The target is the UDP-N-acetylglucosamine transferase subunit ALG13 from Aphidomorpha.

Target sequence: MSTKSVFVTVGTTKFDELITSVTEDCVLEALKRKGYTSMTIQIGNGTFIIKPSNIVKISSYKFKSDIGLDMRNSDLVISHGGAGSIMQALDYGKPLLVVVNEKLMNNHQYELAEKLYKEKYLYYTTCKNLCNILENSDFSLLNSIKIDNSHKICKQIEYFFNV

Starting nanobody, numbered sequentially along the chain: EVQLVESGGGVVQPGGSLRLSCAASGFTISNYFLYWYRQAAGIERELIAAIFLRGLTSYVDSVKGRFTISRDNSENTMYLQMNSLRAEDTGLYYCATMSGNSAELRPDYWGQGTLVTVSS

In silico complex, binder last:
Amino acid sequence: MSTKSVFVTVGTTKFDELITSVTEDCVLEALKRKGYTSMTIQIGNGTFIIKPSNIVKISSYKFKSDIGLDMRNSDLVISHGGAGSIMQALDYGKPLLVVVNEKLMNNHQYELAEKLYKEKYLYYTTCKNLCNILENSDFSLLNSIKIDNSHKICKQIEYFFNV
Amino acid sequence: EVQLVESGGGVVQPGGSLRLSCAASGFTISNYFLYWYRQAAGIERELIAAIFLRGLTSYVDSVKGRFTISRDNSENTMYLQMNSLRAEDTGLYYCATMSGNSAELRPDYWGQGTLVTVSS
């Protein structure tokens, strides 16, 4: 049986709701059914204490000098809605699920996520719908960045550089 | 302490070439997306070239085939080679960077710009 890994990242933010949500049994069981056996969680400035699980092996850390290595070694990235984290996952060609933080003022993360979703580069969700999306999404259908579409992706993100 | 410093701008005739440099200090560019923008008078700043972490490059149609973005991580510097310059390439050229870990929806660091003037 193939084994797969998940990398969860919040960049430099505090997003404990995401950390709590990805460690709930519904989510871990959905991931296990899809063949994922391990999850690495980069907590950023978060403070939630993660408990071990018998469903999926969980490890965590706040920061590393090279978060990109964990991302490159993963088979699925679950990320907050920051443009840097999104671009990094897409650049590495990783299947990407973006979880938008509903508590942010002027939540342009929804706008960026929706644009990229419409172009089939990612799926996006909220914490409360996370289990359903993981169960029902086919990440193999997502587009990848290539020479012929890289400028289009940059232009879609550029809109948000100026807001 | 963090700085991006552009250089290499100047006055050049149509059809000429310039090479812009953007030297970084206070951080290491190897884990950053790198961008060149330009701004002509009376026009919004436009993203014209980008280089991704894995080295994939991106260009706006008006410069494709004429401009080349590159990076030298050992010199902590990025470049924009501009060939076959036209009058419409005249403007202020900025470099910018964004970390892969950034929570923001905008570049982390910007240069001050270097002026390119294409005139006979």

All structures here are computed models, and the binding outcomes drawn from them are predictions, not measurements.

According to the structural model, R54T in the binder's CDR2 increases binding to the target. The arginine forms a salt bridge with target D91 and lies against target Y92. Threonine gives up the salt bridge but still touches both residues, hydrogen bonding to D91 through its side chain as well as its backbone. A short hydroxyl side chain may therefore serve this carboxylate better than a long, flexible cation. This mutant becomes the baseline.

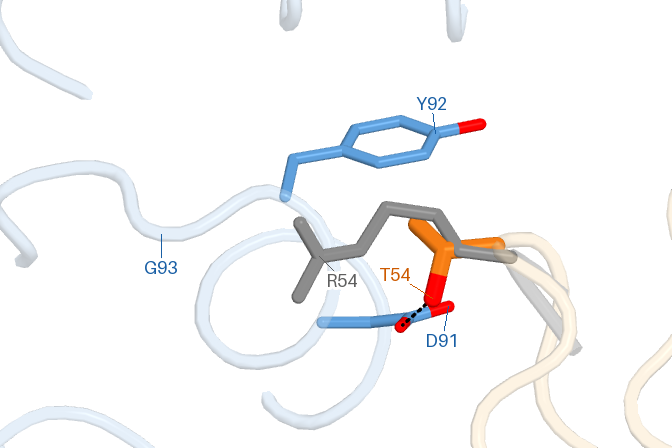
R54T beside target D91, Y92 and G93, with the old side chain in gray, the new in orange and target residues in blue. Dashes in these pictures mark polar contacts in a single prediction; a bond that most other predictions lack is treated as absent in the text.

The G100V, L105F, R106K form of the binder is predicted to grip the target much more tightly. Within CDR3, V100 keeps a backbone hydrogen bond to target S85 and adds contact with Q88. F105 exchanges target H108 and F160 for M87 and I157, while K106 loses the arginine's contact with target F161. Binder S102 and A103 also gain backbone hydrogen bonds at target A83 and G84, suggesting a better seated loop. No single replacement can be credited, and all three enter the baseline.

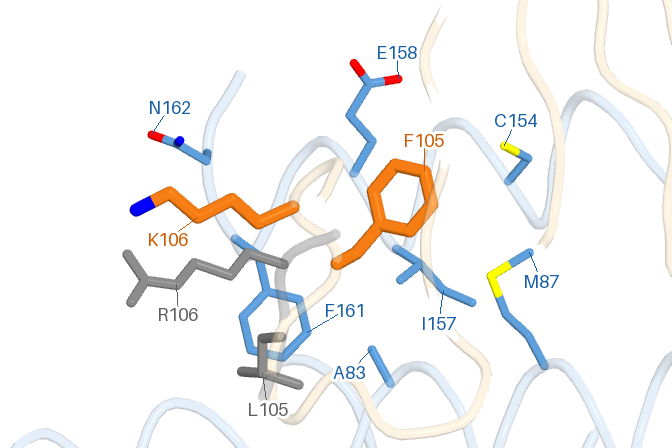
L105F and R106K near target A83, M87, I157 and F161.

S58T against the baseline is a tie in predicted binding. This CDR2 residue stays against target S150 and trades H151 for C154. Binder Y35 and M98 gain contact with target F161, but binder T57 loses its backbone hydrogen bond to target S150. The changes seem to offset one another, and S58 is retained.

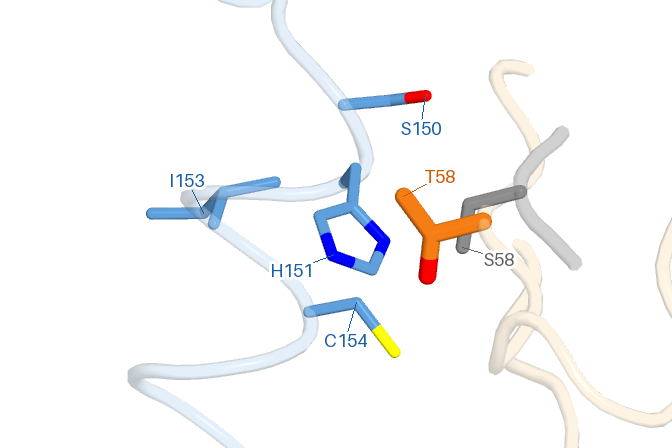
S58T among target S150, H151, I153 and C154.

Introducing T54R and V100G into the binder greatly decreases its predicted affinity. The pair removes the threonine hydroxyl that bonds to target D91 and the valine side chain that rests on target Q88. The mutant cannot be placed reliably on the target, so its new contacts are unknown and the loss cannot be divided between the replacements. Neither is kept.

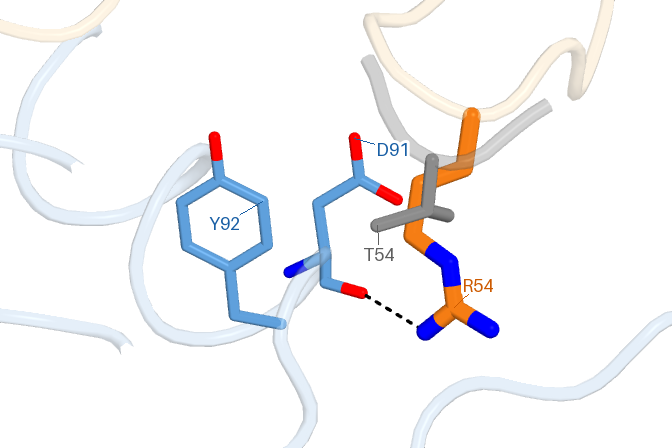
T54R beside target D91 and Y92.

In the model, L56I leaves binding essentially unaffected. The CDR2 leucine touches target I145, K146, I147 and S150, whereas isoleucine reaches only K146. New contacts elsewhere may compensate, including those of binder Y35 and M98 with target F161. The baseline keeps leucine.

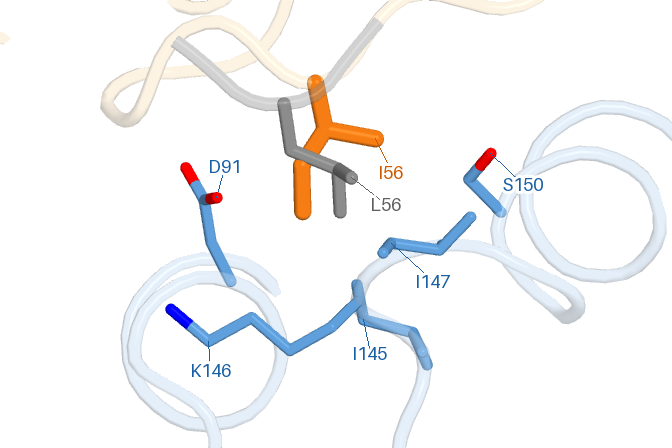
L56I near target I145, K146, I147 and S150.

The F33V form is expected to hold the target far less tightly. In the baseline, this CDR1 phenylalanine lies across M87, Q88 and D91 on a target helix. Valine is also hydrophobic but probably too short to cover that surface, although the model offers no dependable arrangement in which to check this. F33 stays.

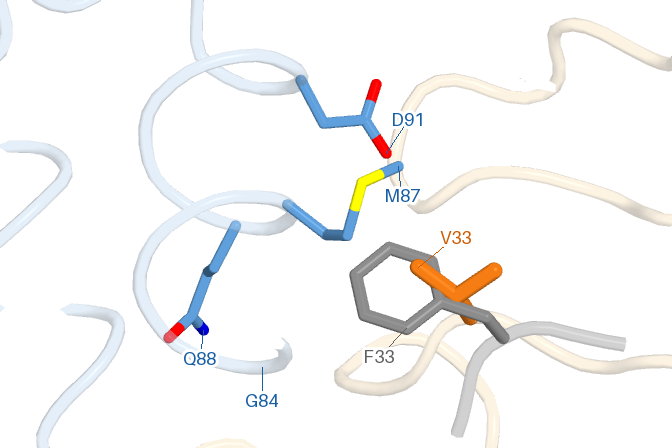
F33V facing target G84, M87, Q88 and D91.

Comparing F33Y plus E104V with the baseline gives the baseline a large advantage in predicted binding. Tyrosine adds a hydroxyl to the ring lying on target M87, Q88 and D91, and valine replaces a CDR3 glutamate that only grazes target A83. The old contacts make position 33 the likelier cause, but the mutant's placement is uncertain. Both replacements are discarded.

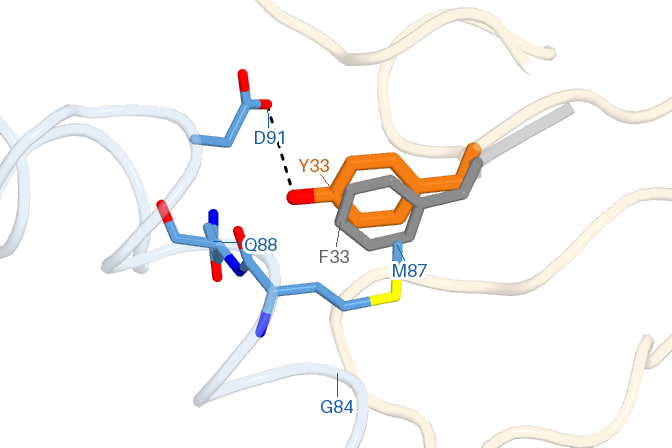
F33Y with target G84, M87, Q88 and D91.

Introducing T54R alone sharply lowers the computed affinity. Arginine preserves the backbone hydrogen bond to target D91 but loses the side-chain bond, and here it forms no salt bridge. Its positive charge instead sits close to target R72, so repulsion plausibly adds to the cost. This replacement could by itself account for the loss seen when it accompanies V100G. T54 is retained.

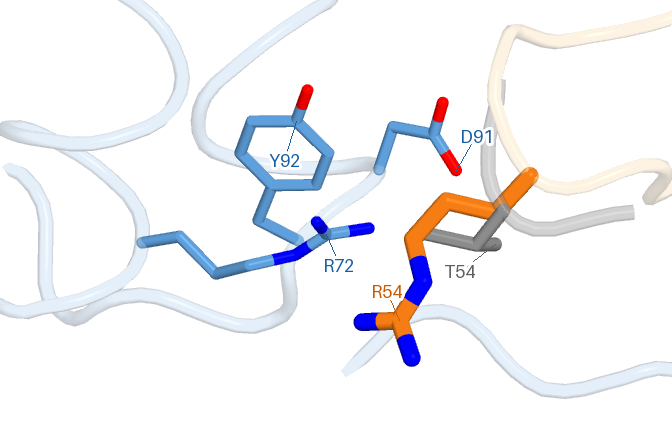
T54R near target R72, D91 and Y92.

According to the model, F33W, F105Y and K106Y together greatly decrease binding. They enlarge the ring on target M87 and Q88, add a hydroxyl to the ring beside target I157 and F161, and put an aromatic group where lysine has no lasting contact. Crowding is possible, but no trustworthy complex emerges to show it. The baseline is unchanged.

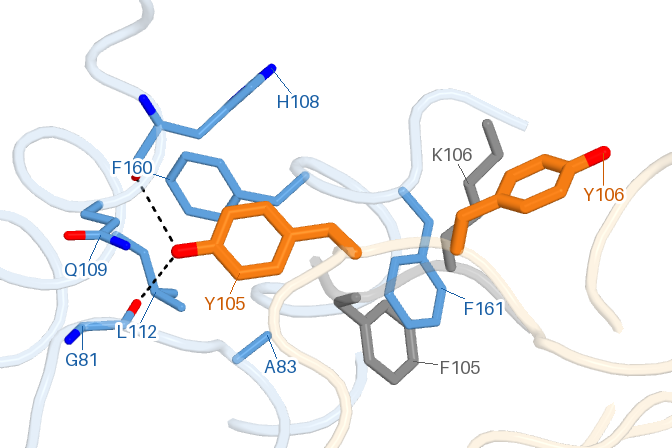
F105Y and K106Y near target A83, H108, L112, F160 and F161.

The F33E, N101H form is predicted to grip the target much more weakly. Glutamate replaces the aromatic ring with a negative charge that may be repelled by target D91, while histidine alters a CDR3 residue touching target T12. With the binder's position unresolved, either could contribute, and neither is carried forward.

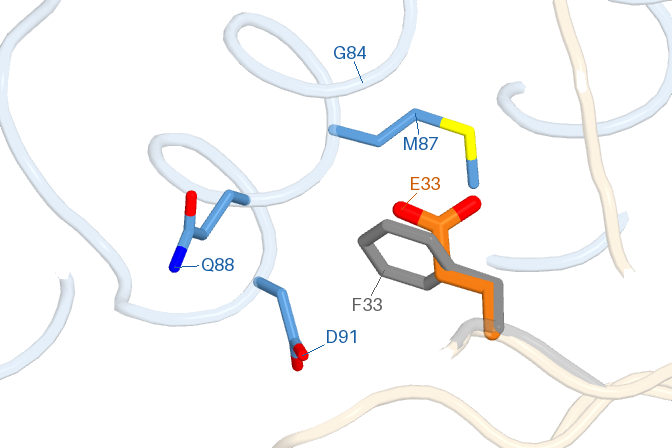
F33E laid onto the baseline's pose, with target G84, M87, Q88 and D91.

For F52Y, T54Y and E104T against the baseline, predicted binding strongly favors the baseline. Binder F52, in CDR2, normally contacts target M87, D91, I145 and S150, while binder E104 is peripheral. Exchanging the compact T54 for a bulky ring may disrupt its bonding to target D91, but the modelled geometry is too uncertain to confirm this. The mutant is set aside.

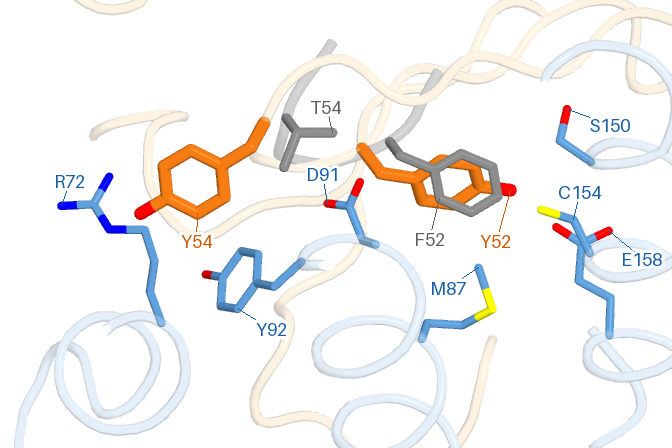
F52Y and T54Y among target R72, M87, D91, Y92 and S150.

Introducing F52Y alone leaves predicted affinity about the same. The ring remains on target M87 and D91, exchanges I145 and S150 for C154, and gains a hydrogen bond to target E158 without evident net benefit. This tolerance suggests that the preceding loss arises from the other replacements or from their combination. The baseline keeps F52.

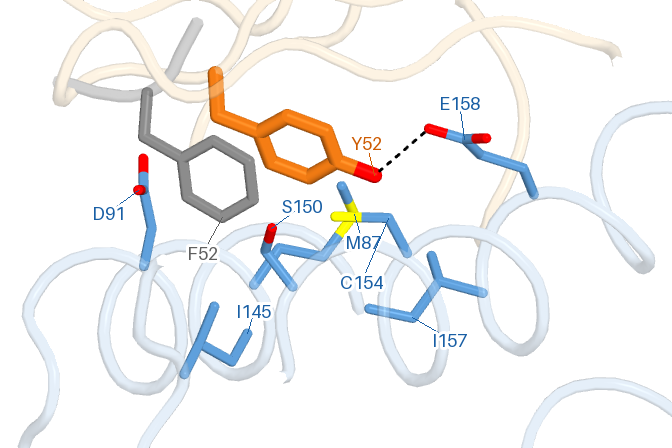
F52Y with target M87, D91, C154 and E158.

The model indicates that N31S with F33W markedly decreases binding. In CDR1, serine loses only a marginal contact with target S65. Tryptophan still covers target M87 and Q88, reaches G84 and hydrogen bonds to D91, but binder M98 loses contact with target M87. The larger ring may disturb neighboring packing, though the contacts do not readily explain so large a loss. Neither replacement is kept.

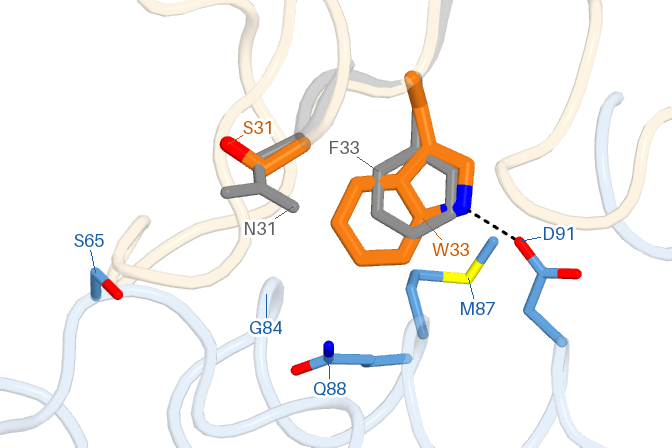
F33W and N31S near target S65, G84, M87, Q88 and D91.

The L56D, V100N, F105K form is expected to bind far less tightly. Each replacement makes a hydrophobic contact residue polar or charged: L56 beside target I145 and I147, V100 against target Q88, and F105 among target M87, I157 and F161. Lost nonpolar packing is a reasonable inference, although no reliable structure supports it. The baseline stands.

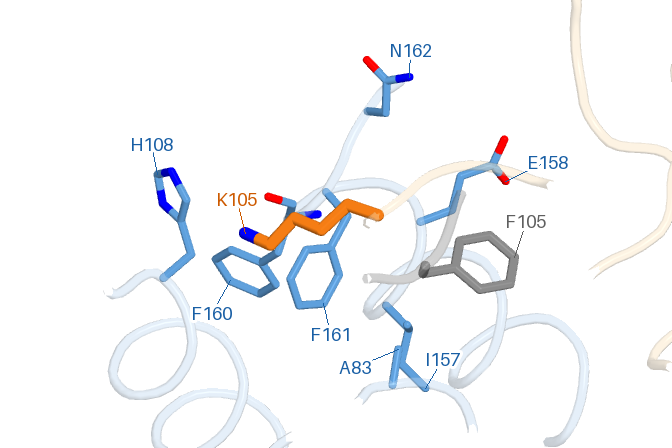
F105K laid onto the baseline's pose, near target A83, I157, F160 and F161.

Setting L53Q, S58R and F105H against the baseline leaves the baseline far ahead in predicted binding. Glutamine replaces a CDR2 leucine lying on target Q88 and Y92, arginine adds bulk and charge near target S150 and H151, and histidine offers a more polar ring to the patch around target F161. The model settles on no clear binding mode, so these effects cannot be separated. None is adopted.

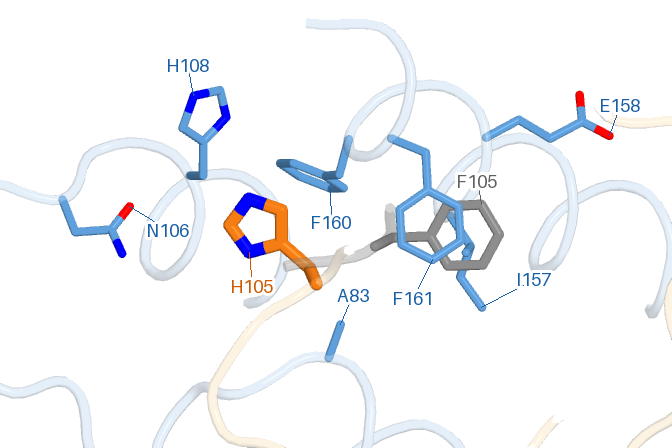
F105H near target A83, H108, I157, F160 and F161.

Introducing A103E and F105L into CDR3 increases the binder's predicted affinity. E103 keeps alanine's backbone hydrogen bond to target A83, and now touches T13 and hydrogen bonds to H80 and Q109 of the target. L105 gives up target M87 but retains A83, I157 and F161 and adds L112 and F160. The glutamate's polar contacts are an attractive explanation, though the leucine's fit may also contribute. Both enter the baseline.

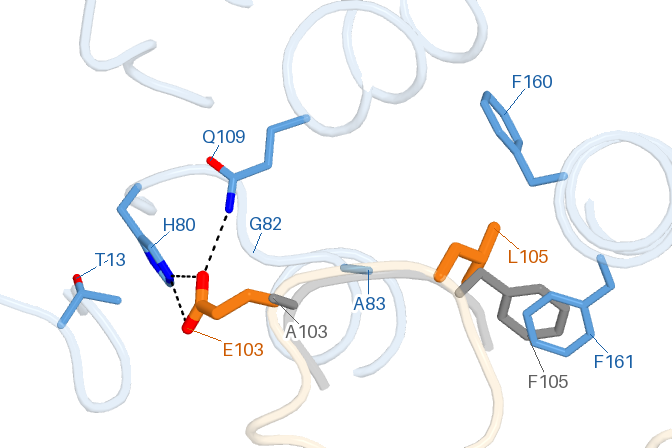
F105L and A103E among target T13, H80, A83, Q109, F160 and F161.

According to the structural model, F33Y alone greatly decreases binding relative to this new baseline. Tyrosine hydrogen bonds to target D91 and to the backbone of M87 and Q88, but loses the phenylalanine's packing against Q88 and D91. The added bonds apparently fail to repay the lost fit or the cost of removing a hydroxyl from water. F33 is retained.

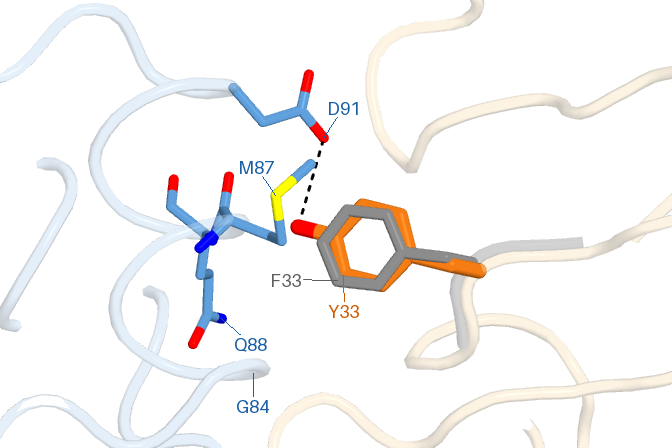
F33Y against target G84, M87, Q88 and D91.

The best design overall is the baseline established by A103E and F105L. It differs from the start by R54T, G100V, A103E and R106K, position 105 having returned to leucine. Its interface is modelled with confidence, and its predicted binding is far stronger than that of the starting nanobody.

Final sequence: EVQLVESGGGVVQPGGSLRLSCAASGFTISNYFLYWYRQAAGIERELIAAIFLTGLTSYVDSVKGRFTISRDNSENTMYLQMNSLRAEDTGLYYCATMSVNSEELKPDYWGQGTLVTVSS

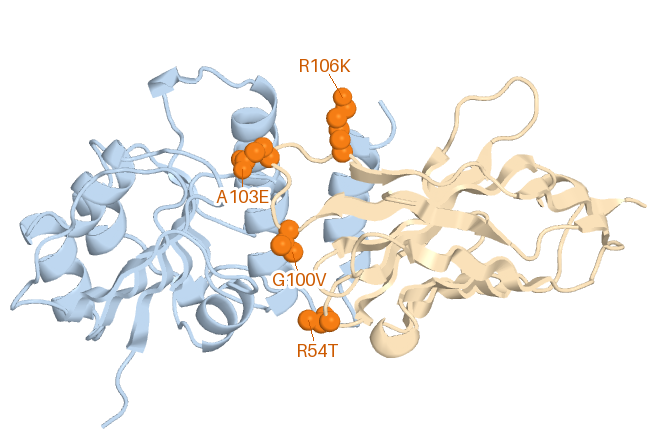
The whole final complex, with the target in pale blue, the binder in pale orange and side chains that differ from the start as orange spheres.

The predictions favor a binder that fits closely around target M87, Q88 and D91. Binder position 33 is best served by phenylalanine: valine and tyrosine are each very costly alone, and every combination containing tryptophan or glutamate there also fares poorly. Position 54 favors threonine, small and able to hydrogen bond to target D91, over an arginine that can approach target R72. Nearby there is more latitude, with phenylalanine or tyrosine accepted at binder position 52, leucine or isoleucine at 56, and serine or threonine at 58.

In CDR3, the models favor a backbone hydrogen bonded to target A83, G84 and S85, with valine at 100, a glutamate at 103 reaching target H80 and Q109, and leucine or phenylalanine at 105 against target I157 and F161. These preferences are less certain because they come from combined replacements. The predictions argue against making the hydrophobic positions 53, 56, 100 and 105 polar several at a time, and against trading the packing of F33 for additional hydrogen bonds.